User: The target is the ribonuclease VapC from Spirosomataceae bacterium TFI 002, and the binder is a 69-residue minibinder. The chemical problem is a mixed surface: greasy patches on helices and loops lie among lysines, acidic residues and exposed backbone. A binder has to cover the nonpolar parts without stranding polar groups. All structures and binding effects discussed here come from computation; none has been measured.

Target sequence: MKVRNLVFDSSIWIDALNGVETQEVKLLKHCIENNDPVVIFPIIARELLQGIRQDDLYHKVLKNLKGFPIVTCDIWELEIGAADLFRSLRKKGITIRKPNDCVIAFIAIYHNLILVHNDSDFNLIASGSKLEVHKS

Starting binder sequence: QDSAAKEIFSIFYDGDESDEEQFKKYFERIKNSKVDPEFKALFYSALLQQYAARNPNIKEIFKELYKKQ

Modelled complex:
Amino acid sequence: MKVRNLVFDSSIWIDALNGVETQEVKLLKHCIENNDPVVIFPIIARELLQGIRQDDLYHKVLKNLKGFPIVTCDIWELEIGAADLFRSLRKKGITIRKPNDCVIAFIAIYHNLILVHNDSDFNLIASGSKLEVHKS
Amino acid sequence: QDSAAKEIFSIFYDGDESDEEQFKKYFERIKNSKVDPEFKALFYSALLQQYAARNPNIKEIFKELYKKQ
Repeated sequence: MKVRNLVFDSSIWIDALNGVETQEVKLLKHCIENNDPVVIFPIIARELLQGIRQDDLYHKVLKNLKGFPIVTCDIWELEIGAADLFRSLRKKGITIRKPNDCVIAFIAIYHNLILVHNDSDFNLIASGSKLEVHKS
Repeated sequence: QDSAAKEIFSIFYDGDESDEEQFKKYFERIKNSKVDPEFKALFYSALLQQYAARNPNIKEIFKELYKKQ
């Protein structure tokens, strides 16, 4: 199977840490086990860290995240692009409840990455944008 | 939770490794992956940016590793 250019939303990482076995979690584990490169967006890293309640786990995850390739884009391009995406979706009648979703979506669009998620809001964003989402 | 987390993160790297050792391991993962070449370039650039900020020798290590590809 050809390795895809995937990025995993924070919800998938959190589900994996909580022992929840979804198809998306299984895919994450598969990529890790095959030594496929896993990249992280800054905002995904922050959301993941925010979701960890145990201090021991938090520090271990933090140390591991610092070793990952952090993928983002130019600060100015990101701010304009995420705002434009939000505005474009609103004009199409698509109301985005979580502003961070447009940030995540824009970085994925910018780098032509496929977003793995378990949140219907990203399917909604994809319906009105160039965002590619992984379909299980 | 703790058991699942240890399983996931034990795969990535040993926390006792130096910046140089960690960089070389992740470089090899990118090199050996089947992602398209444009994504390898993106991932190498991201990796270099992360590690070169912490250790100036990383740029020279990268040049040597990249030549051998």

How does the starting design sit on this surface?

Advisor: In the model, three binder helices share the work. Helix 1 lies along target W13, A16, I32, V61 and N64. Helix 2 reaches the loop around target N35 to P37, and also V38 and P69. Helix 3 runs from target N5 and L113 past V39, P69 and V71 to the backbone at K66 and G67. This design is the first reference, and a variant replaces it only if it ranks better.

User: Take Y13F first. Binder Y13 is in the loop after helix 1, and the substitution removes only a hydroxyl. What is the effect?

Advisor: Y13F is predicted to be harmless, ranking about level with the reference, which stays as it was. Y13 packs on target K63 and N64; F13 packs on G67 and F68 instead. Both residues are aromatic, which may be why one set of contacts substitutes for the other.

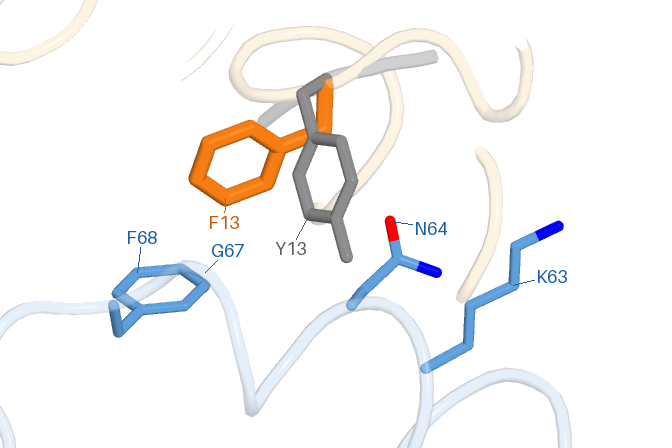
Close-up of Y13F, with the old side chain gray, the new one orange, and target residues K63, N64, G67 and F68 blue. Throughout, dashed lines are the polar contacts of just the one model drawn; only those that persist from model to model count as bonds in the text.

User: Next is Y13F/V35F/Q50N/Y51H. Position 35 is in the loop before helix 3, while 50 and 51 are near the end of that helix. How does the variant rank?

Advisor: Y13F/V35F/Q50N/Y51H is favored by the calculation, so all four substitutions enter the reference. F35 keeps V35's packing on target V3 and P37 and adds N5. N50 still packs on I70, and its side chain now hydrogen-bonds to the backbone of K66 and F68. H51 keeps Y51's packing on G67 and hydrogen bond to its backbone. Y13F alone was neutral, so the gain probably needs the other changes, though nothing here separates them.

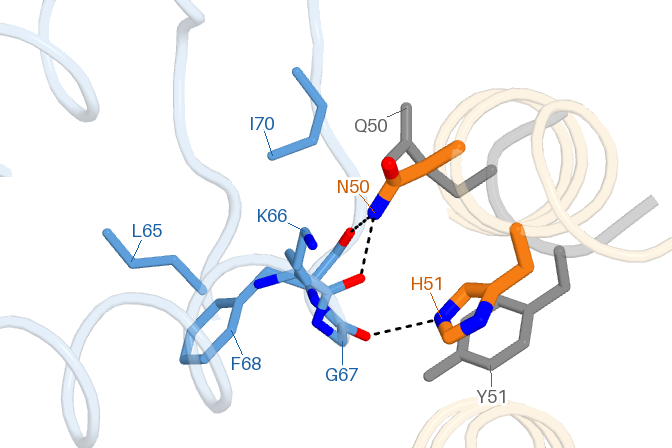
Close-up of Q50N and Y51H, with target residues L65, K66, G67, F68 and I70.

User: What about I11L/Y26K/E38G/L47Y? It touches all three helices and puts a lysine in place of a helix 2 tyrosine.

Advisor: I11L/Y26K/E38G/L47Y is predicted to diminish binding severely, and the reference stands. Y26 packs on target P37, F68 and P69 and hydrogen-bonds to the V38 backbone; K26 makes only slight contact with N35. L11 still packs on I32, Y47 still packs on P69, and G38 gives up only a faint touch on N112. Trading an aromatic ring for a charged chain at 26 is a plausible cause, but the four changes are not separated.

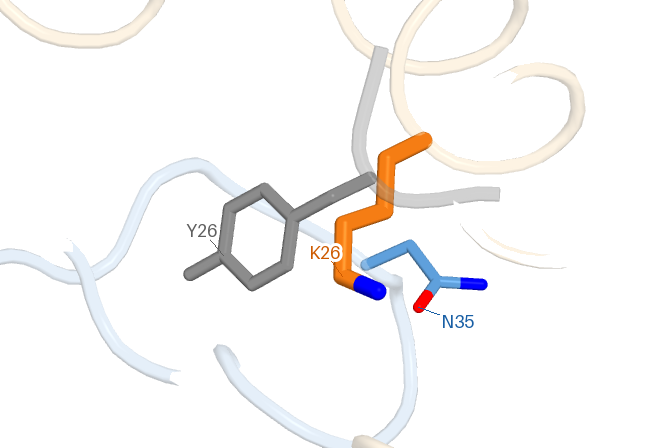
Close-up of Y26K, the old binder laid onto the new pose, with target residue N35.

User: Consider A4P/K6D, near the start of helix 1. One substitution brings in proline, and the other reverses a charge. Does the pair help or hurt?

Advisor: A4P/K6D is superior by the score, and both substitutions are carried forward. P4 keeps A4's packing on target L17 and adds G19. K6 has no steady partner on the target, whereas D6 forms a salt bridge with K60. The attraction of opposite charges probably contributes, but the proline's share is unknown.

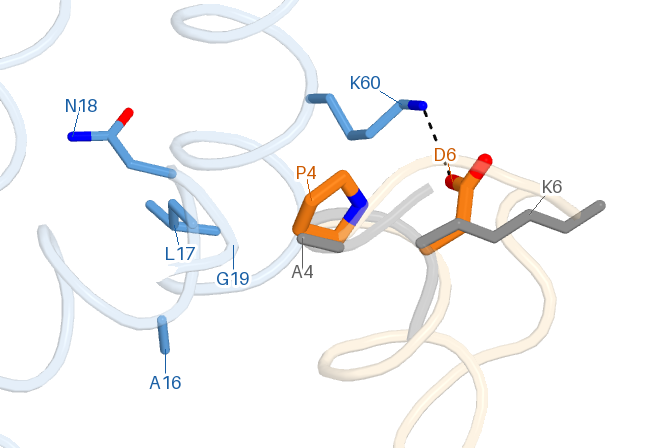
Close-up of A4P and K6D, with target residues A16, L17, N18, G19 and K60.

User: Now G15D/Q22Y/K34F/H51F: two loop positions, one in helix 2 and one in helix 3, with three of the new residues aromatic. What does the calculation say?

Advisor: G15D/Q22Y/K34F/H51F is strongly disfavored by the calculation, leaving the reference unchanged. The model gives no trustworthy pose, so the new contacts cannot be read. In the reference, G15's backbone hydrogen-bonds to target K63, Q22's side chain bonds to the K63 backbone, K34 packs on V3, and H51 bonds to the G67 backbone. Replacing the polar Q22 and H51 with bulkier aromatics may disturb this area, though no single change can be blamed.

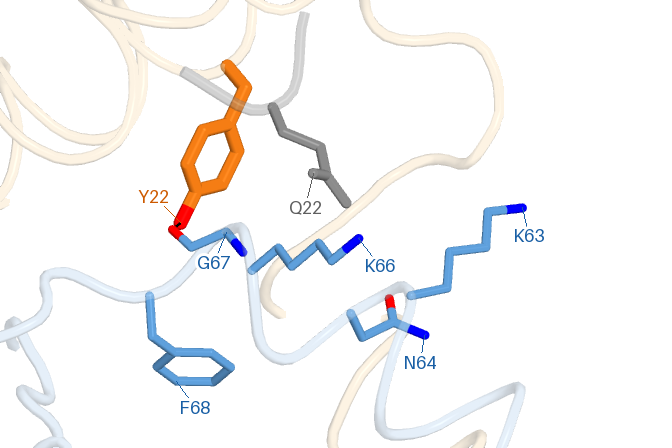
Close-up of Q22Y, with target residues K63, N64, K66, G67 and F68.

User: What happens with F43W/A46Y/L47V/H51Q, all on helix 3? Two side chains grow and one shrinks.

Advisor: F43W/A46Y/L47V/H51Q is far inferior by the score, and the reference holds. The binder's pose shifts. F43 packs on target P37 and V39, but W43 moves to P69 and the K66 backbone. A46 and L47 both pack on P69, while Y46 and V47 have no steady contact. Q51 loses H51's hydrogen bond to the G67 backbone. The added bulk at 43 and 46 may not fit the original pose, but the substitutions came together.

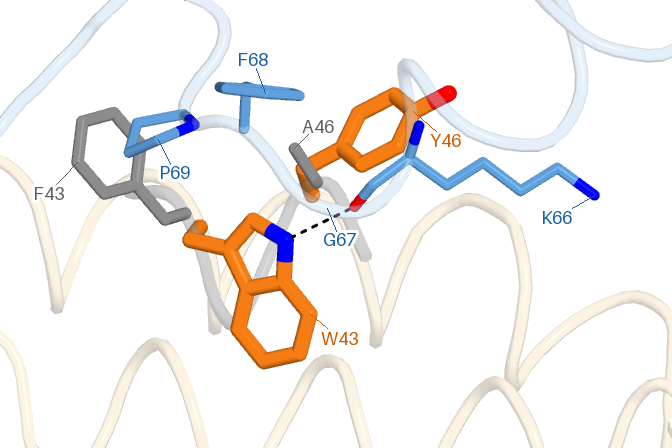
Close-up of F43W and A46Y, the old binder laid onto the new pose, with target residues K66, G67, F68 and P69.

User: R29Q/F39T changes one residue in helix 2 and one at the start of helix 3. Arginine loses its charge, and phenylalanine gives way to a small polar residue. What is the result?

Advisor: R29Q/F39T is predicted to be harmful, by a plain rather than a large margin, so neither change is kept. Binder R29 hydrogen-bonds to the backbone of target I32 and D36 and packs on N35, D36 and P37; Q29 only grazes N35 and P37. T39 still packs on N5 and gains a hydrogen bond to it. The shorter, uncharged Q29 probably holds this loop less well, but F39T may also contribute.

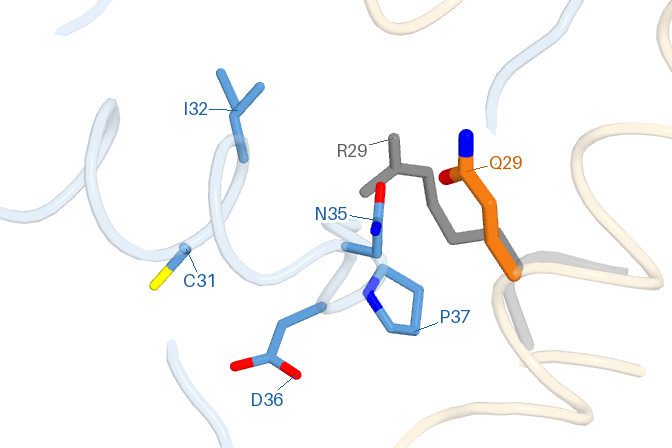
Close-up of R29Q, with target residues C31, I32, N35, D36 and P37.

User: How does F35Q/F43Y/A46L/N50D fare? It makes position 35 polar, adds a hydroxyl at 43, enlarges 46 and puts a negative charge at 50.

Advisor: F35Q/F43Y/A46L/N50D is predicted to diminish binding by a large margin, and the reference remains. Again there is no reliable pose to read. What is at stake is clear from the reference: F35 on target V3, N5 and P37; F43 on P37 and V39; A46 on P69, I70 and V71; and N50 bonded to the K66 and F68 backbone. Polar Q35 seems a poor replacement for an aromatic ring in nonpolar contacts, but its share is unknown.

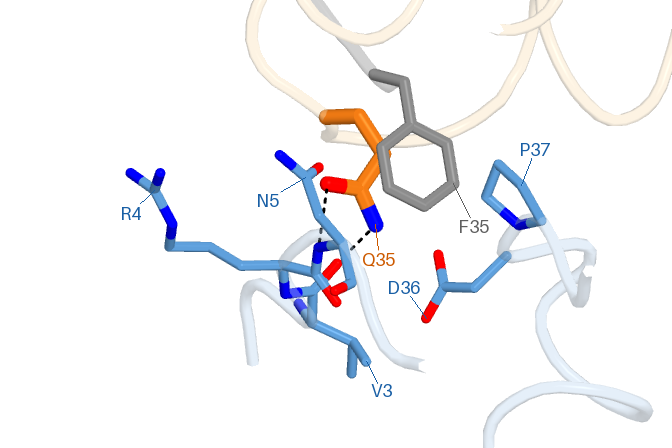
Close-up of F35Q, with target residues V3, R4, N5, D36 and P37.

User: Then F9W/A46S. F9 is in the middle of helix 1 and gets a larger aromatic; A46 in helix 3 becomes a small polar residue. Which way does it go?

Advisor: F9W/A46S is strongly disfavored by the calculation, and the reference is unchanged. W9 still packs on target V61, N64 and F68 and gains L17, but loses W13. S46 keeps P69 and drops I70 and V71. Elsewhere, E7 loses its salt bridge with target K29, and Q22 its bond to the K63 backbone. Serine's polarity may suit the nonpolar patch under 46 poorly, but F9W is not tested apart from it.

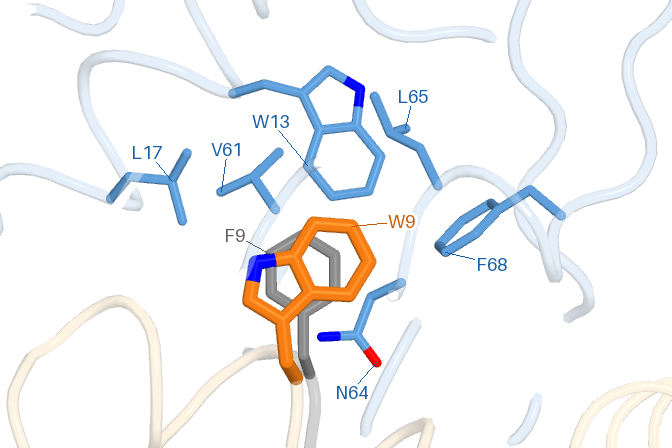
Close-up of F9W, with target residues W13, L17, V61, N64, L65 and F68.

User: A5V is a single substitution in helix 1, from a small nonpolar side chain to a larger one. What is predicted?

Advisor: A5V is predicted to boost binding, and V5 joins the reference. A5 only grazes target L17, L57 and K60, whereas V5 packs on all three and on V61. With just one substitution, the gain belongs to A5V. The larger nonpolar side chain probably covers this greasy patch better.

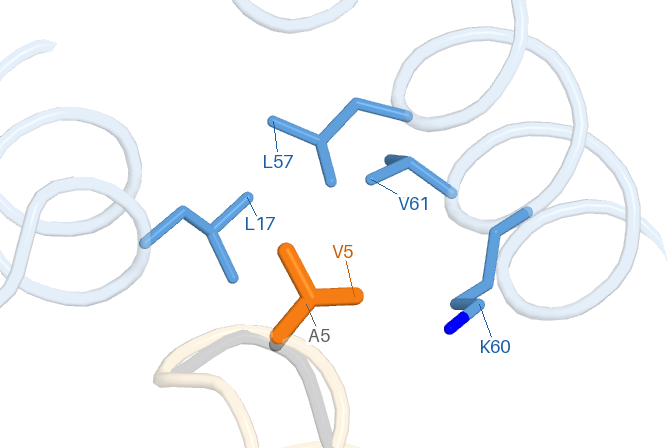
Close-up of A5V, with target residues L17, L57, K60 and V61.

User: Next, Y26F/R29N/F43I/R54E, across helices 2 and 3. It removes a hydroxyl, shortens one arginine, replaces an aromatic and reverses the charge at 54. How does it compare?

Advisor: Y26F/R29N/F43I/R54E is far inferior by the score and is not adopted. F26 lacks Y26's hydrogen bond to the target V38 backbone and moves its packing from F68 and P69 to N35 and D36. N29 finds new partners, bonding to target D36 and the backbone of N34 and N35. I43 keeps V39 and P69 but loses P37. E54 makes no steady contact, although target K66 is nearby, while R54 bonds to the K66 backbone. Lost polar contacts at 26 and 54 may matter, but the effects cannot be divided.

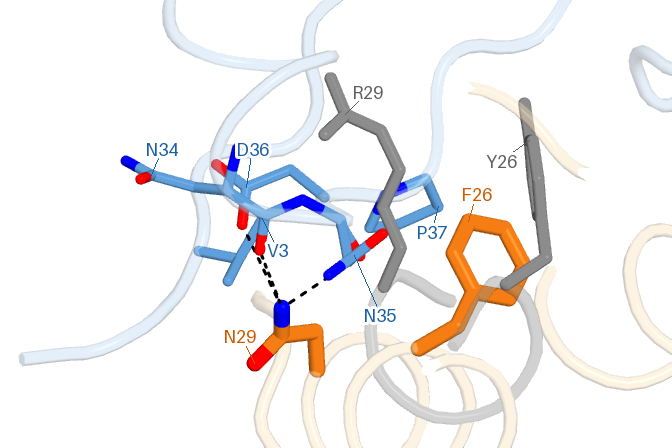
Close-up of R29N and Y26F, the old binder laid onto the new pose, with target residues V3, N34, N35, D36 and P37.

User: Q22N/R54F shortens a polar side chain in helix 2 and swaps a charged one for an aromatic in helix 3. Is it tolerated?

Advisor: No: Q22N/R54F is predicted to be very harmful, and the reference stays. Q22 packs on target G67 and bonds to the K63 backbone; N22 has no steady contact. F54 has none either, so R54's bond to the K66 backbone disappears. Asparagine may simply be too short at 22, though R54F could be equally responsible.

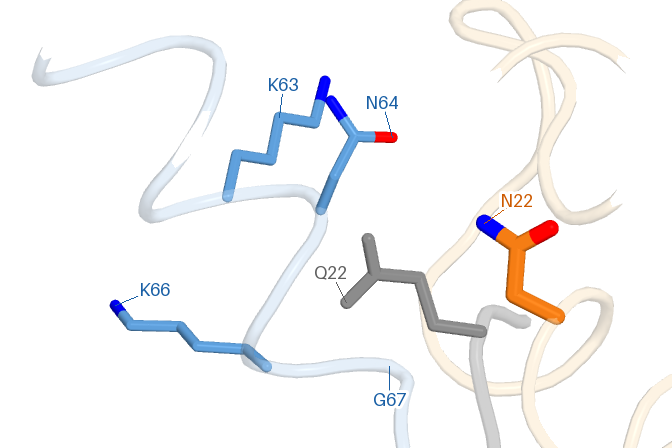
Close-up of Q22N, with target residues K63, N64, K66 and G67.

User: Consider I8L/Q22G/F35L/F39R. It reshapes a nonpolar residue in helix 1, removes the side chain at 22, and replaces two phenylalanines, one of them with arginine. What follows?

Advisor: I8L/Q22G/F35L/F39R is predicted to diminish binding greatly, so none of it is carried forward. L8 keeps target A16, L17 and I32, trading K29 for W13 and L28. G22 has no steady contact. L35 still packs on V3 and P37 but not D36. F39 packs on N5 and L113; R39 instead bonds to the H111 backbone. A charged residue may be a poor replacement for F39, but this variant cannot show that by itself.

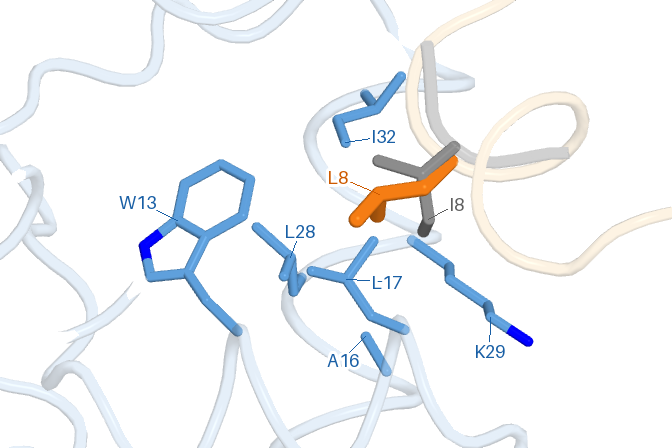
Close-up of I8L, with target residues W13, A16, L17, L28, K29 and I32.

User: What of F39K alone, at the start of helix 3? It replaces an aromatic ring with a long, positively charged chain.

Advisor: F39K is strongly disfavored by the calculation, and F39 stays in the reference. K39 still packs on target N5 and gains a hydrogen bond to the H111 backbone, but it loses L113, and neighboring L42 loses V71. Here a single change carries the whole penalty. The likely reason is that a charged chain replaces a nonpolar ring, and the new bond does not make up for it.

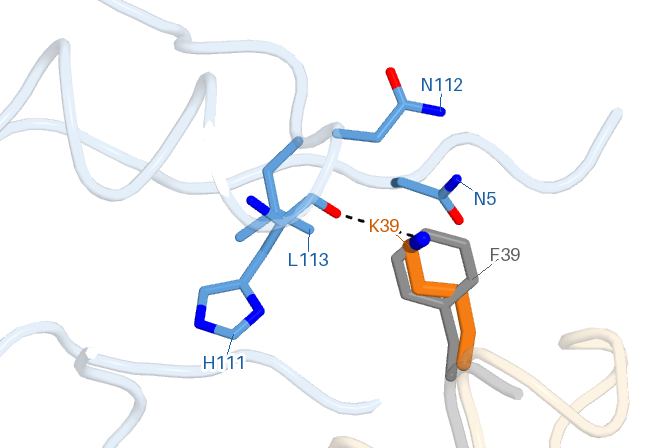
Close-up of F39K, with target residues N5, H111, N112 and L113.

User: F35V puts the original, smaller residue back at position 35. What does that do in the current reference?

Advisor: F35V is inferior by the score, plainly but not drastically, so F35 is retained. F35 packs on target V3, D36 and P37, and V35 only on P37. F39 and F43 pick up N112 and L113, which does not offset the change. The smaller side chain probably covers too little of the loop. This also isolates a benefit of F35 over valine in this background.

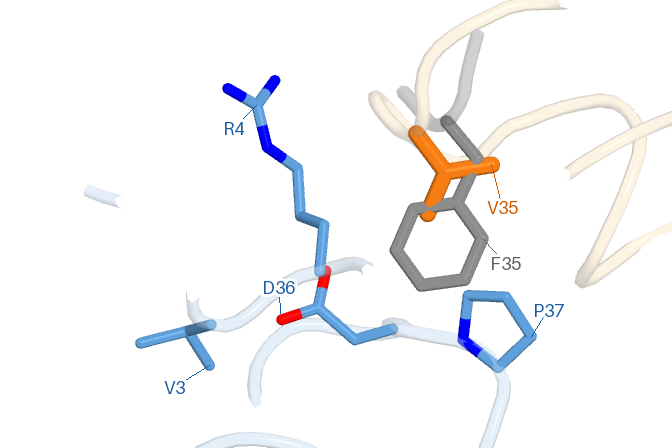
Close-up of F35V, with target residues V3, R4, D36 and P37.

User: V5A/F12I makes two nonpolar side chains in helix 1 smaller. What is the effect?

Advisor: V5A/F12I is predicted to be harmful, again by a plain margin, and the reference keeps both residues. A5 goes back to grazing target L17, L57 and K60, without V61. I12 keeps I32 and F68 but loses V38. Since A5V helped on its own, losing V5's bulk probably explains part of the drop; the part due to F12I is unknown.

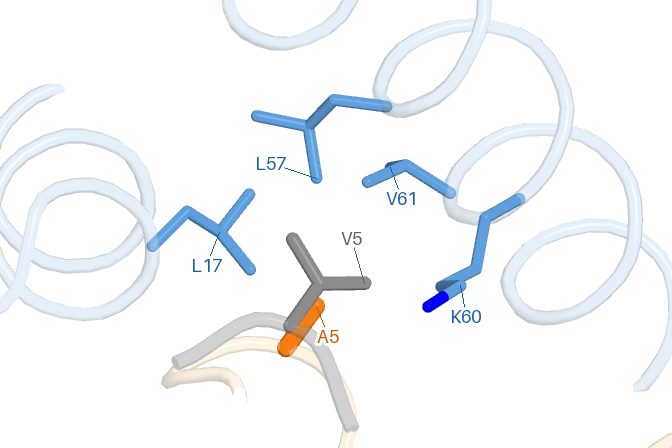
Close-up of V5A, with target residues L17, L57, K60 and V61.

User: How does F39K/R54F rank? It moves a positive charge onto position 39 and takes one away from 54.

Advisor: F39K/R54F is predicted to diminish binding severely, and it is dropped. K39 packs on target N5 and L113 and bonds to the H111 backbone, so its contacts look respectable. F54 packs on K66 but lacks R54's bond to the backbone there. F39K is already very costly alone, and the same charge-for-ring exchange probably weighs here; the effect of R54F remains unclear.

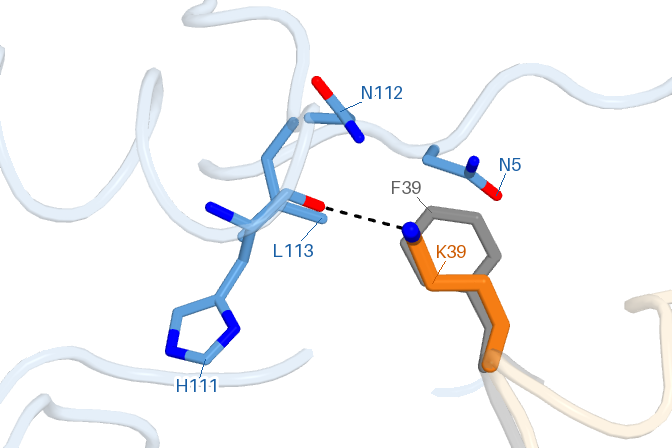
Close-up of F39K in the F39K/R54F variant, with target residues N5, H111, N112 and L113.

User: And F9S/L47V? One substitution puts a small polar residue in the middle of helix 1; the other trims a nonpolar one in helix 3.

Advisor: F9S/L47V is far inferior by the score, and the reference is kept. The model offers no dependable pose. In the reference, F9 packs on target W13, L17, V61, N64, L65 and F68, and L47 packs on P69. A small polar serine could hardly cover what F9 covers, which is the likelier reason, though L47V is not ruled out.

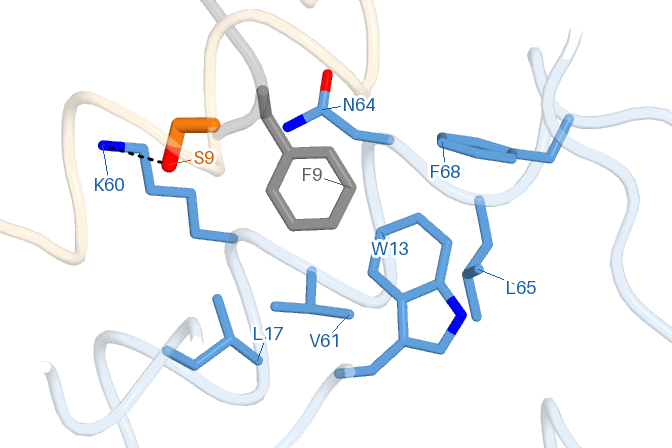
Close-up of F9S, with target residues W13, L17, K60, V61, N64, L65 and F68.

User: F35Y keeps the ring at position 35 and adds a hydroxyl. How is it judged?

Advisor: F35Y is predicted to be very harmful, so F35 stays. Yet Y35 packs on target V3, R4, N5 and P37 and bonds to the R4 backbone, which looks like more contact, not less. F9 loses L17, and binder R29 loses its bond to the I32 backbone. These contacts do not account for so large a drop.

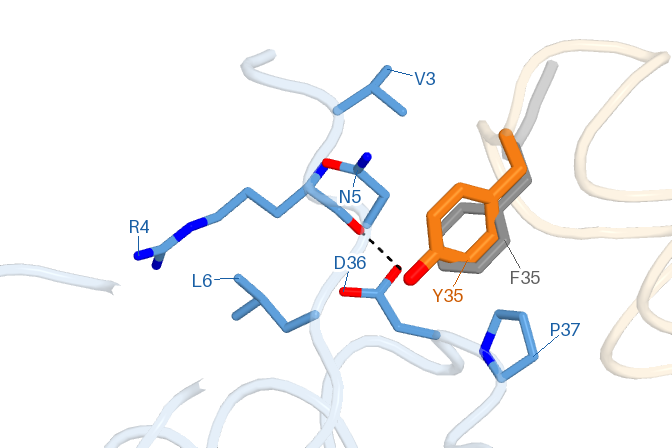
Close-up of F35Y, with target residues V3, R4, N5, L6, D36 and P37.

User: Which design is the overall best, and what does it contain?

Advisor: The best is the reference reached with A5V. It carries A4P, A5V, K6D, Y13F, V35F, Q50N and Y51H, and is predicted to bind far better than the starting design.

Final binder sequence: QDSPVDEIFSIFFDGDESDEEQFKKYFERIKNSKFDPEFKALFYSALLQNHAARNPNIKEIFKELYKKQ

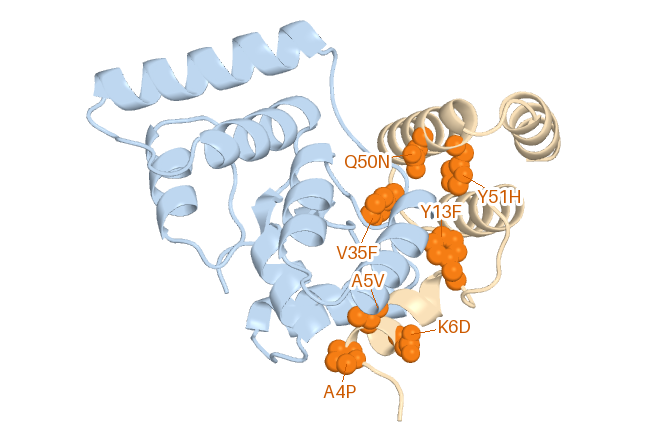
The whole final complex, target pale blue and binder pale orange, with the side chains that differ from the start shown as orange spheres.

User: What, then, does this target want from a binder?

Advisor: The predictions favor nonpolar side chains over the greasy patches, with polar ones reserved for charges and open backbone. The firmest lessons come from single substitutions. Position 5 favors valine over alanine, against target L17, L57, K60 and V61. Position 35 favors phenylalanine; valine is worse and tyrosine much worse, the latter without a clear reason. Position 39 also favors phenylalanine, by N5 and L113: lysine alone is very costly, and threonine and arginine appear only in losing groups. Position 13 accepts tyrosine or phenylalanine about equally.

Other lessons are less certain. P4 and D6 help as a pair, with D6 facing K60. N50 and H51 arrived in a winning group and bond to the backbone from K66 to F68, but their separate worth is untested. F9, Y26, F43, A46 and L47 cover nonpolar ground, while Q22, R29 and R54 reach target backbone. Every change tried at these eight positions was in a losing group, so keeping them is the cautious choice, not a proven need.

What to avoid is a charge at 39, a hydroxyl at 35, and the assumption that a new hydrogen bond pays for lost nonpolar cover. K39 and Y35 each gain one and are still predicted to bind far worse.